One glutamate stood out at our site, an acidic side chain right beside a greasy patch between helices. It belonged to an AbiEii nucleotidyl transferase toxin from Anaerocolumna, and our binder was a nanobody.

The target sequence: MAGIFGKMFDMRSKDEKQRDFEAYSKRIFPYGDSHKEKVSEILTALYPKTNIKYLRMYYILLKDEMTGEDAVDFEAAAKKLIKKSMIKVTPELNADLHALLLADFEIDENLNFPSIEEIHEMSKNLVNKE

The starting nanobody: QVQLQESGGGLVQAGGSLRLSCAASGTLIIYNSMGWYRQAPGKQREWVAGITAFSRTSYADFVKGRFTISRDNAKNTVFLQMNSLKPEDTAVYYCNRINRRSNKPLEPWGKGTQVTVSS

Structure prediction before any mutation:
Amino acid sequence: MAGIFGKMFDMRSKDEKQRDFEAYSKRIFPYGDSHKEKVSEILTALYPKTNIKYLRMYYILLKDEMTGEDAVDFEAAAKKLIKKSMIKVTPELNADLHALLLADFEIDENLNFPSIEEIHEMSKNLVNKE
Amino acid sequence: QVQLQESGGGLVQAGGSLRLSCAASGTLIIYNSMGWYRQAPGKQREWVAGITAFSRTSYADFVKGRFTISRDNAKNTVFLQMNSLKPEDTAVYYCNRINRRSNKPLEPWGKGTQVTVSS
């Protein structure tokens, strides 16, 4: 439904759509395809039985909500997006994604992400902080 | 309302040590990279050390090897252990949260803690 309705009101040319997508992609993965691929590798390692296309989309949407001048915290982003996801979102999955996002916001062009074990440890701490 | 309270400064002779603390209230620091900054009289505030949410550390060239930043998320506190202090380290020291996109400190600043190193 949203896709059809969006096409009816999207007056941008094909070239404008491509430029907007590229700007969006650079905002989400500022270090390019290697950055996106590293995140995808980590997501696959964390949840190998989950459809990577949908898991990655949920991650990207979370990151987008937490980025920019109107950025919200993770809890607000997750609450907004949980009903739109094409995957089963559990509290454990959200905590792992929160930990990965914290790391993602802190890395540089060397893409030195924490290990899966470090992500799980942070994820447990995020749950237990309350 | 977020507040940061720096403490642990004082007067110390060159070669001595101090341990600074930064207690946060109104927010949880587990979500943030944190940094220590300093400002000497008549100079601009400068970055000293940083620590990420995953406890990876970085240091300005002028303090390499002498200072250690650390965090205790359960106590909502960040520390700066300062060893081999020099008169040039005399300044007001501040902690702050680092904006996750710009790598710039967030406002407002705390009052800081004075470190004075005599020769």
């Amino acid at each position: 439904m949203a896709g059809i309705f969006g096409k009816m009101f999207d007056m941008r040319s094909k070239d404008e759509k491509q430029r907007d997508f590229e700007a969006y992609s650079k905002r989400i993965f500022p270090y390019g395809d290697s950055h996106k691929e590293k995140v995808s590798e980590i997501l696959t390692a964390l949840y190998p039985k989950t459809n990577i296309k949908y898991l990655r989309m949920y991650y990207i949407l979370l990151k987008d909500e937490m980025t920019g001048e109107d950025a919200v915290d993770f809890e607000a982003a997750a609450k907004k997006l949980i009903k739109k996801s094409m995957i089963k979102v559990t509290p454990e999955l959200n905590a792992d994604l929160h930990a990965l996002l914290l790391a993602d916001f802190e890395i540089d062009e060397n893409l030195n992400f924490p290990s899966i074990e470090e992500i799980h440890e942070m994820s447990k701490n995020l749950v237990n902080k309350e | 309302q977020v507040q940061l309270q720096e403490s642990g400064g004082g007067l110390v002779q060159a070669g001595g040590s101090l341990r600074l603390s930064c207690a946060a209230s109104g927010t949880l620091i587990i979500y943030n990279s944190m940094g220590w900054y300093r400002q000497a009289p008549g100079k601009q505030r400068e970055w000293v050390a940083g620590i990420t949410a995953f406890s990876r550390t970085s240091y300005a060239d002028f303090v390499k090897g002498r200072f250690t930043i650390s965090r205790d998320n359960a106590k909502n506190t960040v520390f700066l252990q300062m060893n081999s202090l020099k008169p040039e380290d005399t300044a007001v020291y501040y902690c702050n949260r680092i904006n996750r996109r710009s790598n710039k400190p967030l406002e407002p600043w705390g009052k800081g803690t004075q470190v004075t190193v005599s020769s």

That glutamate was the target's E106. Numbering ran sequentially along each chain, with no antibody scheme. Every structure and outcome here was computed rather than measured. Each variant was compared with the template, the best design so far, initially the starting nanobody.

## Variant 1

We flagged Y31->R with R56->F as probably far looser than the template. In CDR1, Y31 had rested against the target's H98, L126 and K129, hydrogen-bonding to that lysine. In CDR2, R56 had bonded to the target's N112 backbone, which a phenylalanine side chain cannot do. No reliable pose emerged.

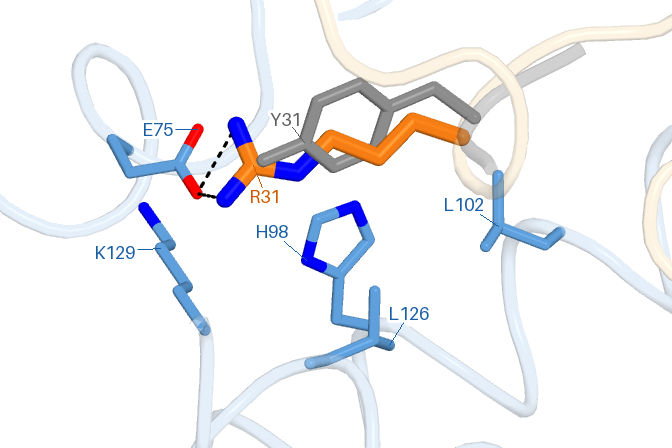
Y31->R near H98, L126 and K129, with the old side chain gray, the new one orange and target residues blue. Throughout, dashed lines are the polar contacts of just the one model drawn; some don't hold up in repeat predictions, and the text doesn't count them.

## Variant 2

Y31->F and R101->W made predicted binding weaker. Lacking the hydroxyl, F31 lost the bond to the target's K129 and shifted toward M122 and N125, where the binder's I30 lost its packing. In CDR3, W101 kept contact with the target's T67 and F105 and removed a positive charge near K63, apparently without compensating.

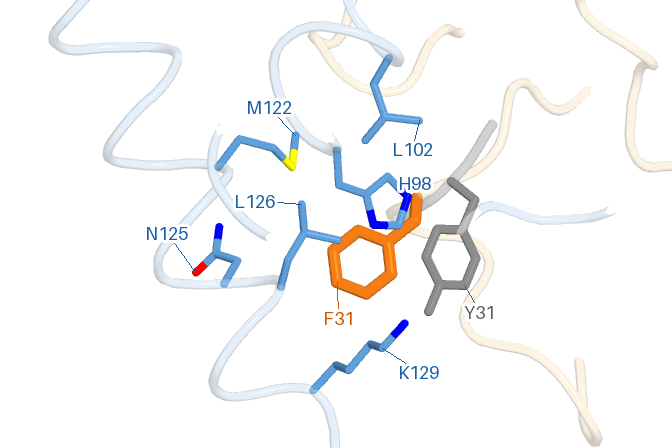
Y31->F near the target's M122, N125, L126 and K129.

## Variant 3

With L28->R and A53->V, engagement was likely enhanced. L28 had simply leaned on the target's K129, whereas R28 hydrogen-bonded to the backbone of N125, L126 and N128. That was a helix end, where exposed carbonyls suit arginine. V53 kept its backbone bond to the target's E106 and added packing there and on L102. Either could have helped, and this became the template.

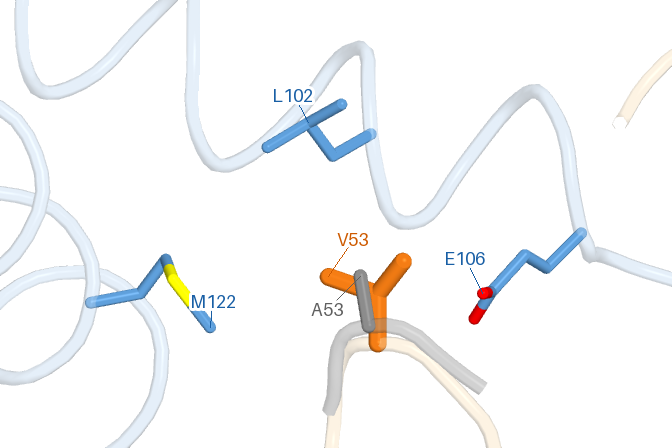
A53->V near the target's L102, E106 and M122.

## Variant 4

Predicted affinity after R28->K and Y31->E turned out lower. K28 lost the helix-end bonds and sat near the target's like-charged K129. E31 formed a salt bridge with K129 but gave up packing on L126, so pairing charges seemed a poor trade for these losses.

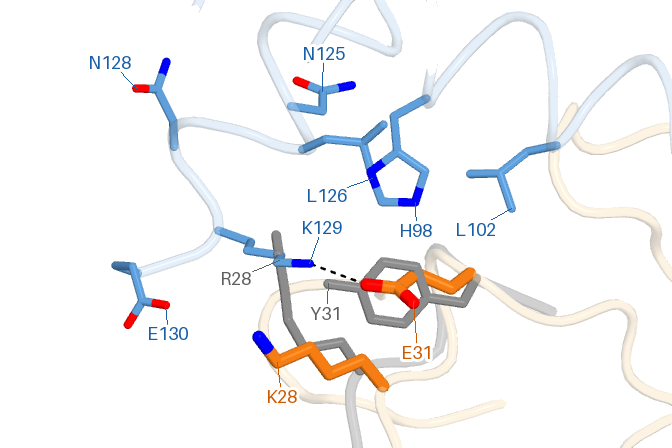
Y31->E and R28->K near the target's H98, L126, N128 and K129.

## Variant 5

Carrying S33->H and T52->H, the nanobody was probably a much weaker binder. S33 had hydrogen-bonded to the target's E106, which T52 only grazed. The variant could not be placed confidently; perhaps the rings crowded the glutamate.

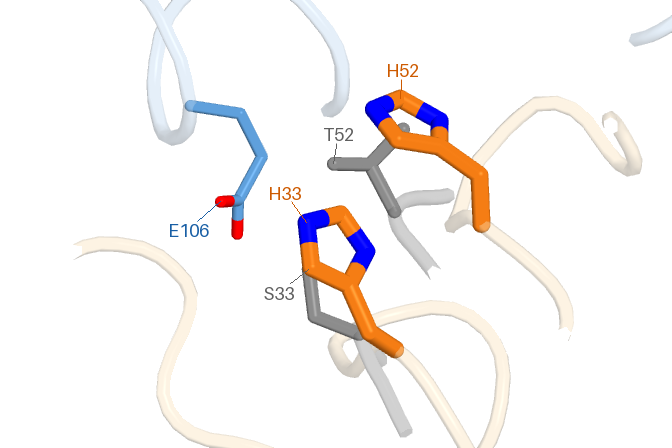
S33->H and T52->H beside the target's E106.

## Variant 6

We mutated I30->T and R56->I, and modelled binding was greatly diminished. I30 had nestled against the target's M122, N125 and L126. Threonine offered less hydrophobic surface, and isoleucine could not replace R56's bond to the target's N112. With no dependable pose, these explanations remained inferences.

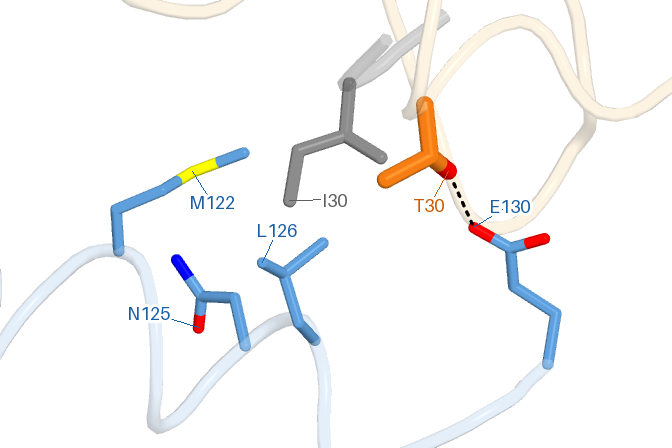
I30->T near the target's M122, N125 and L126.

## Variant 7

I30->Q with R101->T was flagged as probably far looser than the template. Again, no convincing complex formed. R101 had only brushed the target's G68 and A71, so suspicion fell on the polar glutamine replacing I30 against M122 and L126.

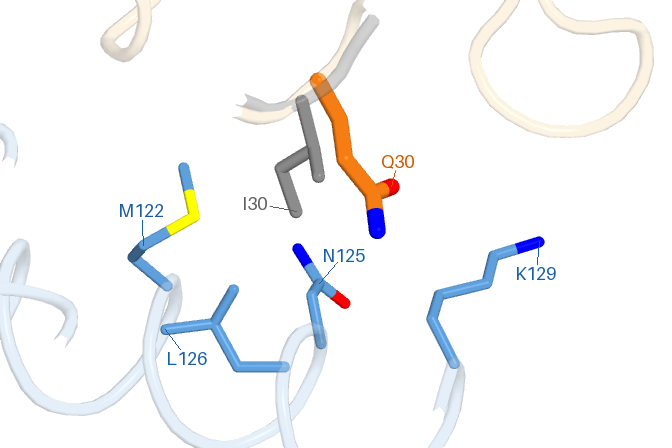
I30->Q near the target's M122, N125 and L126.

## Variant 8

T52->K and N99->G made predicted binding stronger. Where threonine had scarcely reached, K52 lay against the target's E106 and bonded to its backbone. N99 had made no lasting contact, and G99 just skimmed the target's E69. Nearby, though, the binder's R97 gained a salt bridge to D70, and R100 gained backbone bonds with E69. Glycine may have let CDR3 settle onto this acidic loop, although neither mutation was tested alone. Both entered the template.

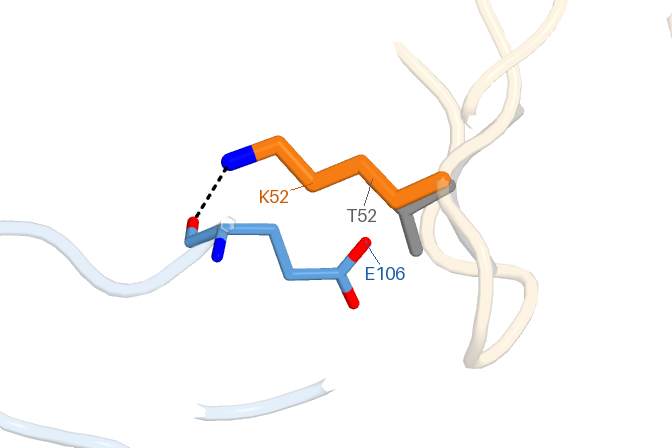
T52->K beside the target's E106.

## Variant 9

Once the binder took on N32->R and K52->N, engagement was likely badly impaired. R32 kept asparagine's bond to the target's E69 backbone but traded packing on D70 for E69. N52 still bonded to the target's E106 but lost lysine's packing. Farther away, the binder's R28 lost its helix-end bonds, a plausible cost that new polar contacts elsewhere did not offset.

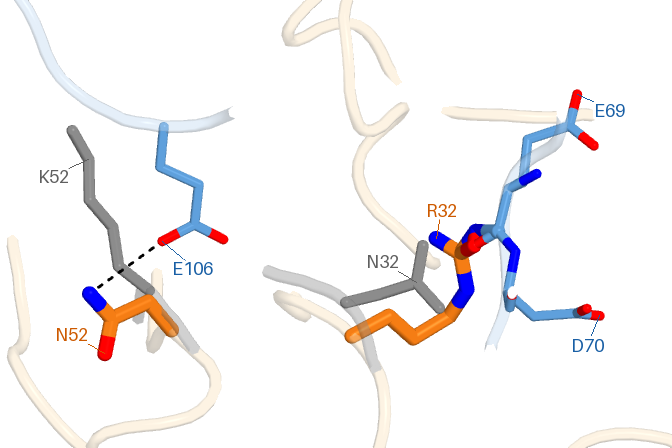
N32->R and K52->N near the target's E69, D70 and E106.

## Variant 10

Computed affinity following I30->L and L106->K came out much lower. L30 still touched the target's N125 and L126 but missed M122, suggesting that shape mattered as well as hydrophobicity. In CDR3, the binder's L106 had rested on the target's E69; lysine found no stable partner despite that nearby acid.

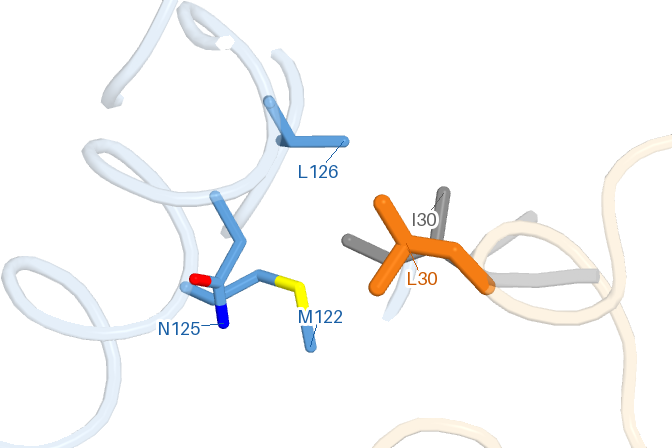
I30->L near the target's M122, N125 and L126.

## Variant 11

Carrying Y31->W and G99->S, the nanobody was probably a far weaker binder. Y31 had spanned the target's A71, V72, H98 and L126; the bulkier W31 left the first two and reached K129. S99 lost glycine's light touch on E69, and the binder's R97 lost its salt bridge to D70. Either larger side chain might have unseated the acidic loop.

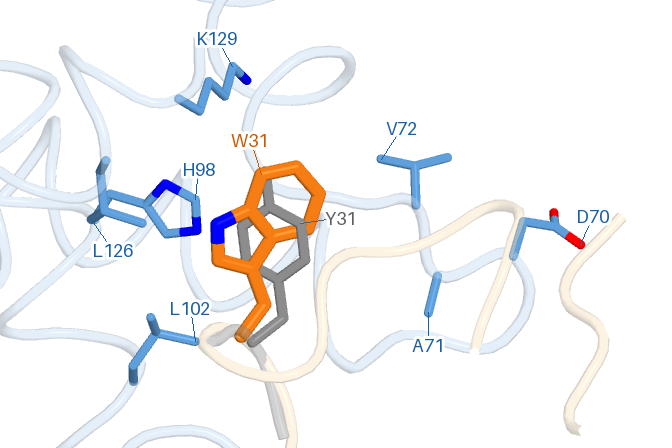
Y31->W near the target's A71, V72, H98, L126 and K129.

## Variant 12

We mutated R56->T and R100->H, and predicted binding was diminished. T56 lost the bond to the target's N112. R100 had bonded to the target's M66, G68 and E69 and formed a salt bridge with D73. Histidine, shorter and mostly neutral, still engaged E69 and F105 and added D70, but lost M66, G68 and the bridge.

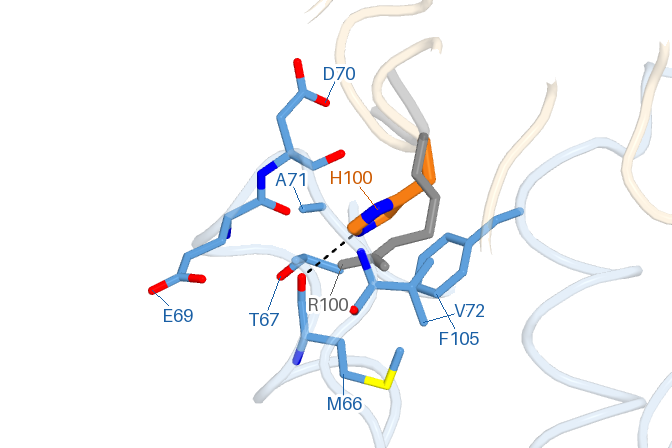
R100->H near the target's M66, E69, D70 and F105.

## Variant 13

We flagged F54->L with L106->F as probably far looser than the template. In CDR2, F54 had filled a hydrophobic pocket formed by the target's A99, L102, A103, P114 and M122, which leucine may have underfilled. The binder's L106 had touched only E69. No trustworthy pose remained to separate their effects.

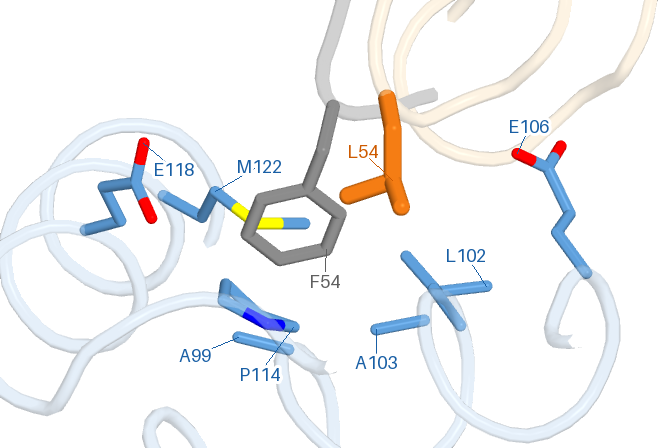
F54->L near the target's A99, L102, A103, P114 and M122.

## Variant 14

V53->I and F54->N made predicted binding much weaker. V53 had sat against the target's L102, and isoleucine added bulk there. The likelier problem was asparagine, small and polar, in F54's greasy pocket, though the pose was too uncertain to tell.

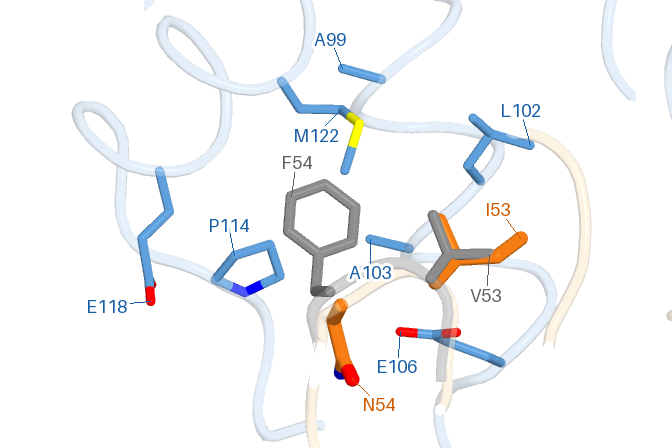
F54->N and V53->I laid onto the template's pose, near the target's L102, E106, P114 and M122.

## Variant 15

With Y31->S and L106->F, engagement was likely impaired. S31 traded tyrosine's broad packing for the target's L102 alone, and F106 exchanged E69 for a glancing touch on D70. The binder's N32, R97 and R100 each lost a bond to the acidic loop. Since F106 still allowed a pose here, F54->L looked the likelier cause of variant 13's larger drop.

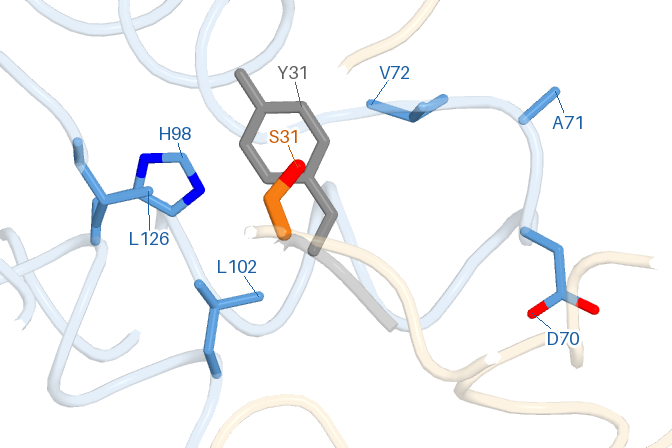
Y31->S near the target's A71, V72, H98, L102 and L126.

## The design and the target

Variant 8 was the best overall, carrying L28->R, T52->K, A53->V and N99->G. It had a confidently modelled interface and was predicted to bind far better than the start.

Its sequence: QVQLQESGGGLVQAGGSLRLSCAASGTRIIYNSMGWYRQAPGKQREWVAGIKVFSRTSYADFVKGRFTISRDNAKNTVFLQMNSLKPEDTAVYYCNRIGRRSNKPLEPWGKGTQVTVSS

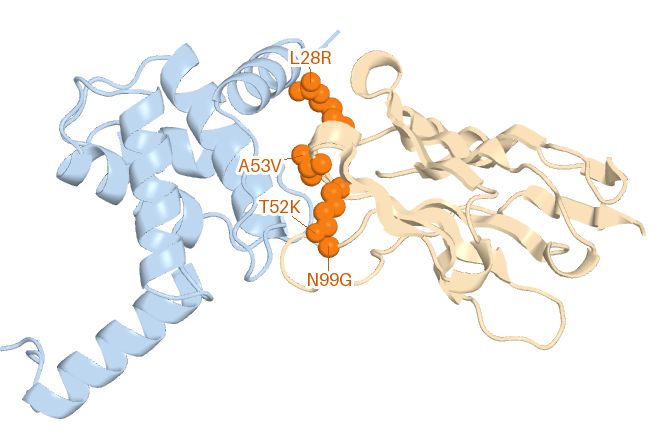
The final complex, with the target pale blue, the binder pale orange and side chains that differ from the start as orange spheres.

So what did this target want? Mutations came in pairs, which left individual preferences tentative. On the hydrophobic helices, the predictions favored the binder's aromatic F54 in the pocket, V53 beside it, branched I30 against M122, and Y31 reaching from L126 to V72.

Around that core, they favored long, basic side chains: R28 at the helix end, K52 at the target's E106, R56 at N112, and R97 and R100 on D70 and D73. A minimal glycine at binder position 99 accompanied that closer fit to the acidic loop.

They disfavored smaller or polar replacements at binder positions 30 and 54, every tested substitute for Y31, histidines crowding the target's E106, and new charge pairs gained at the expense of packing or backbone bonds.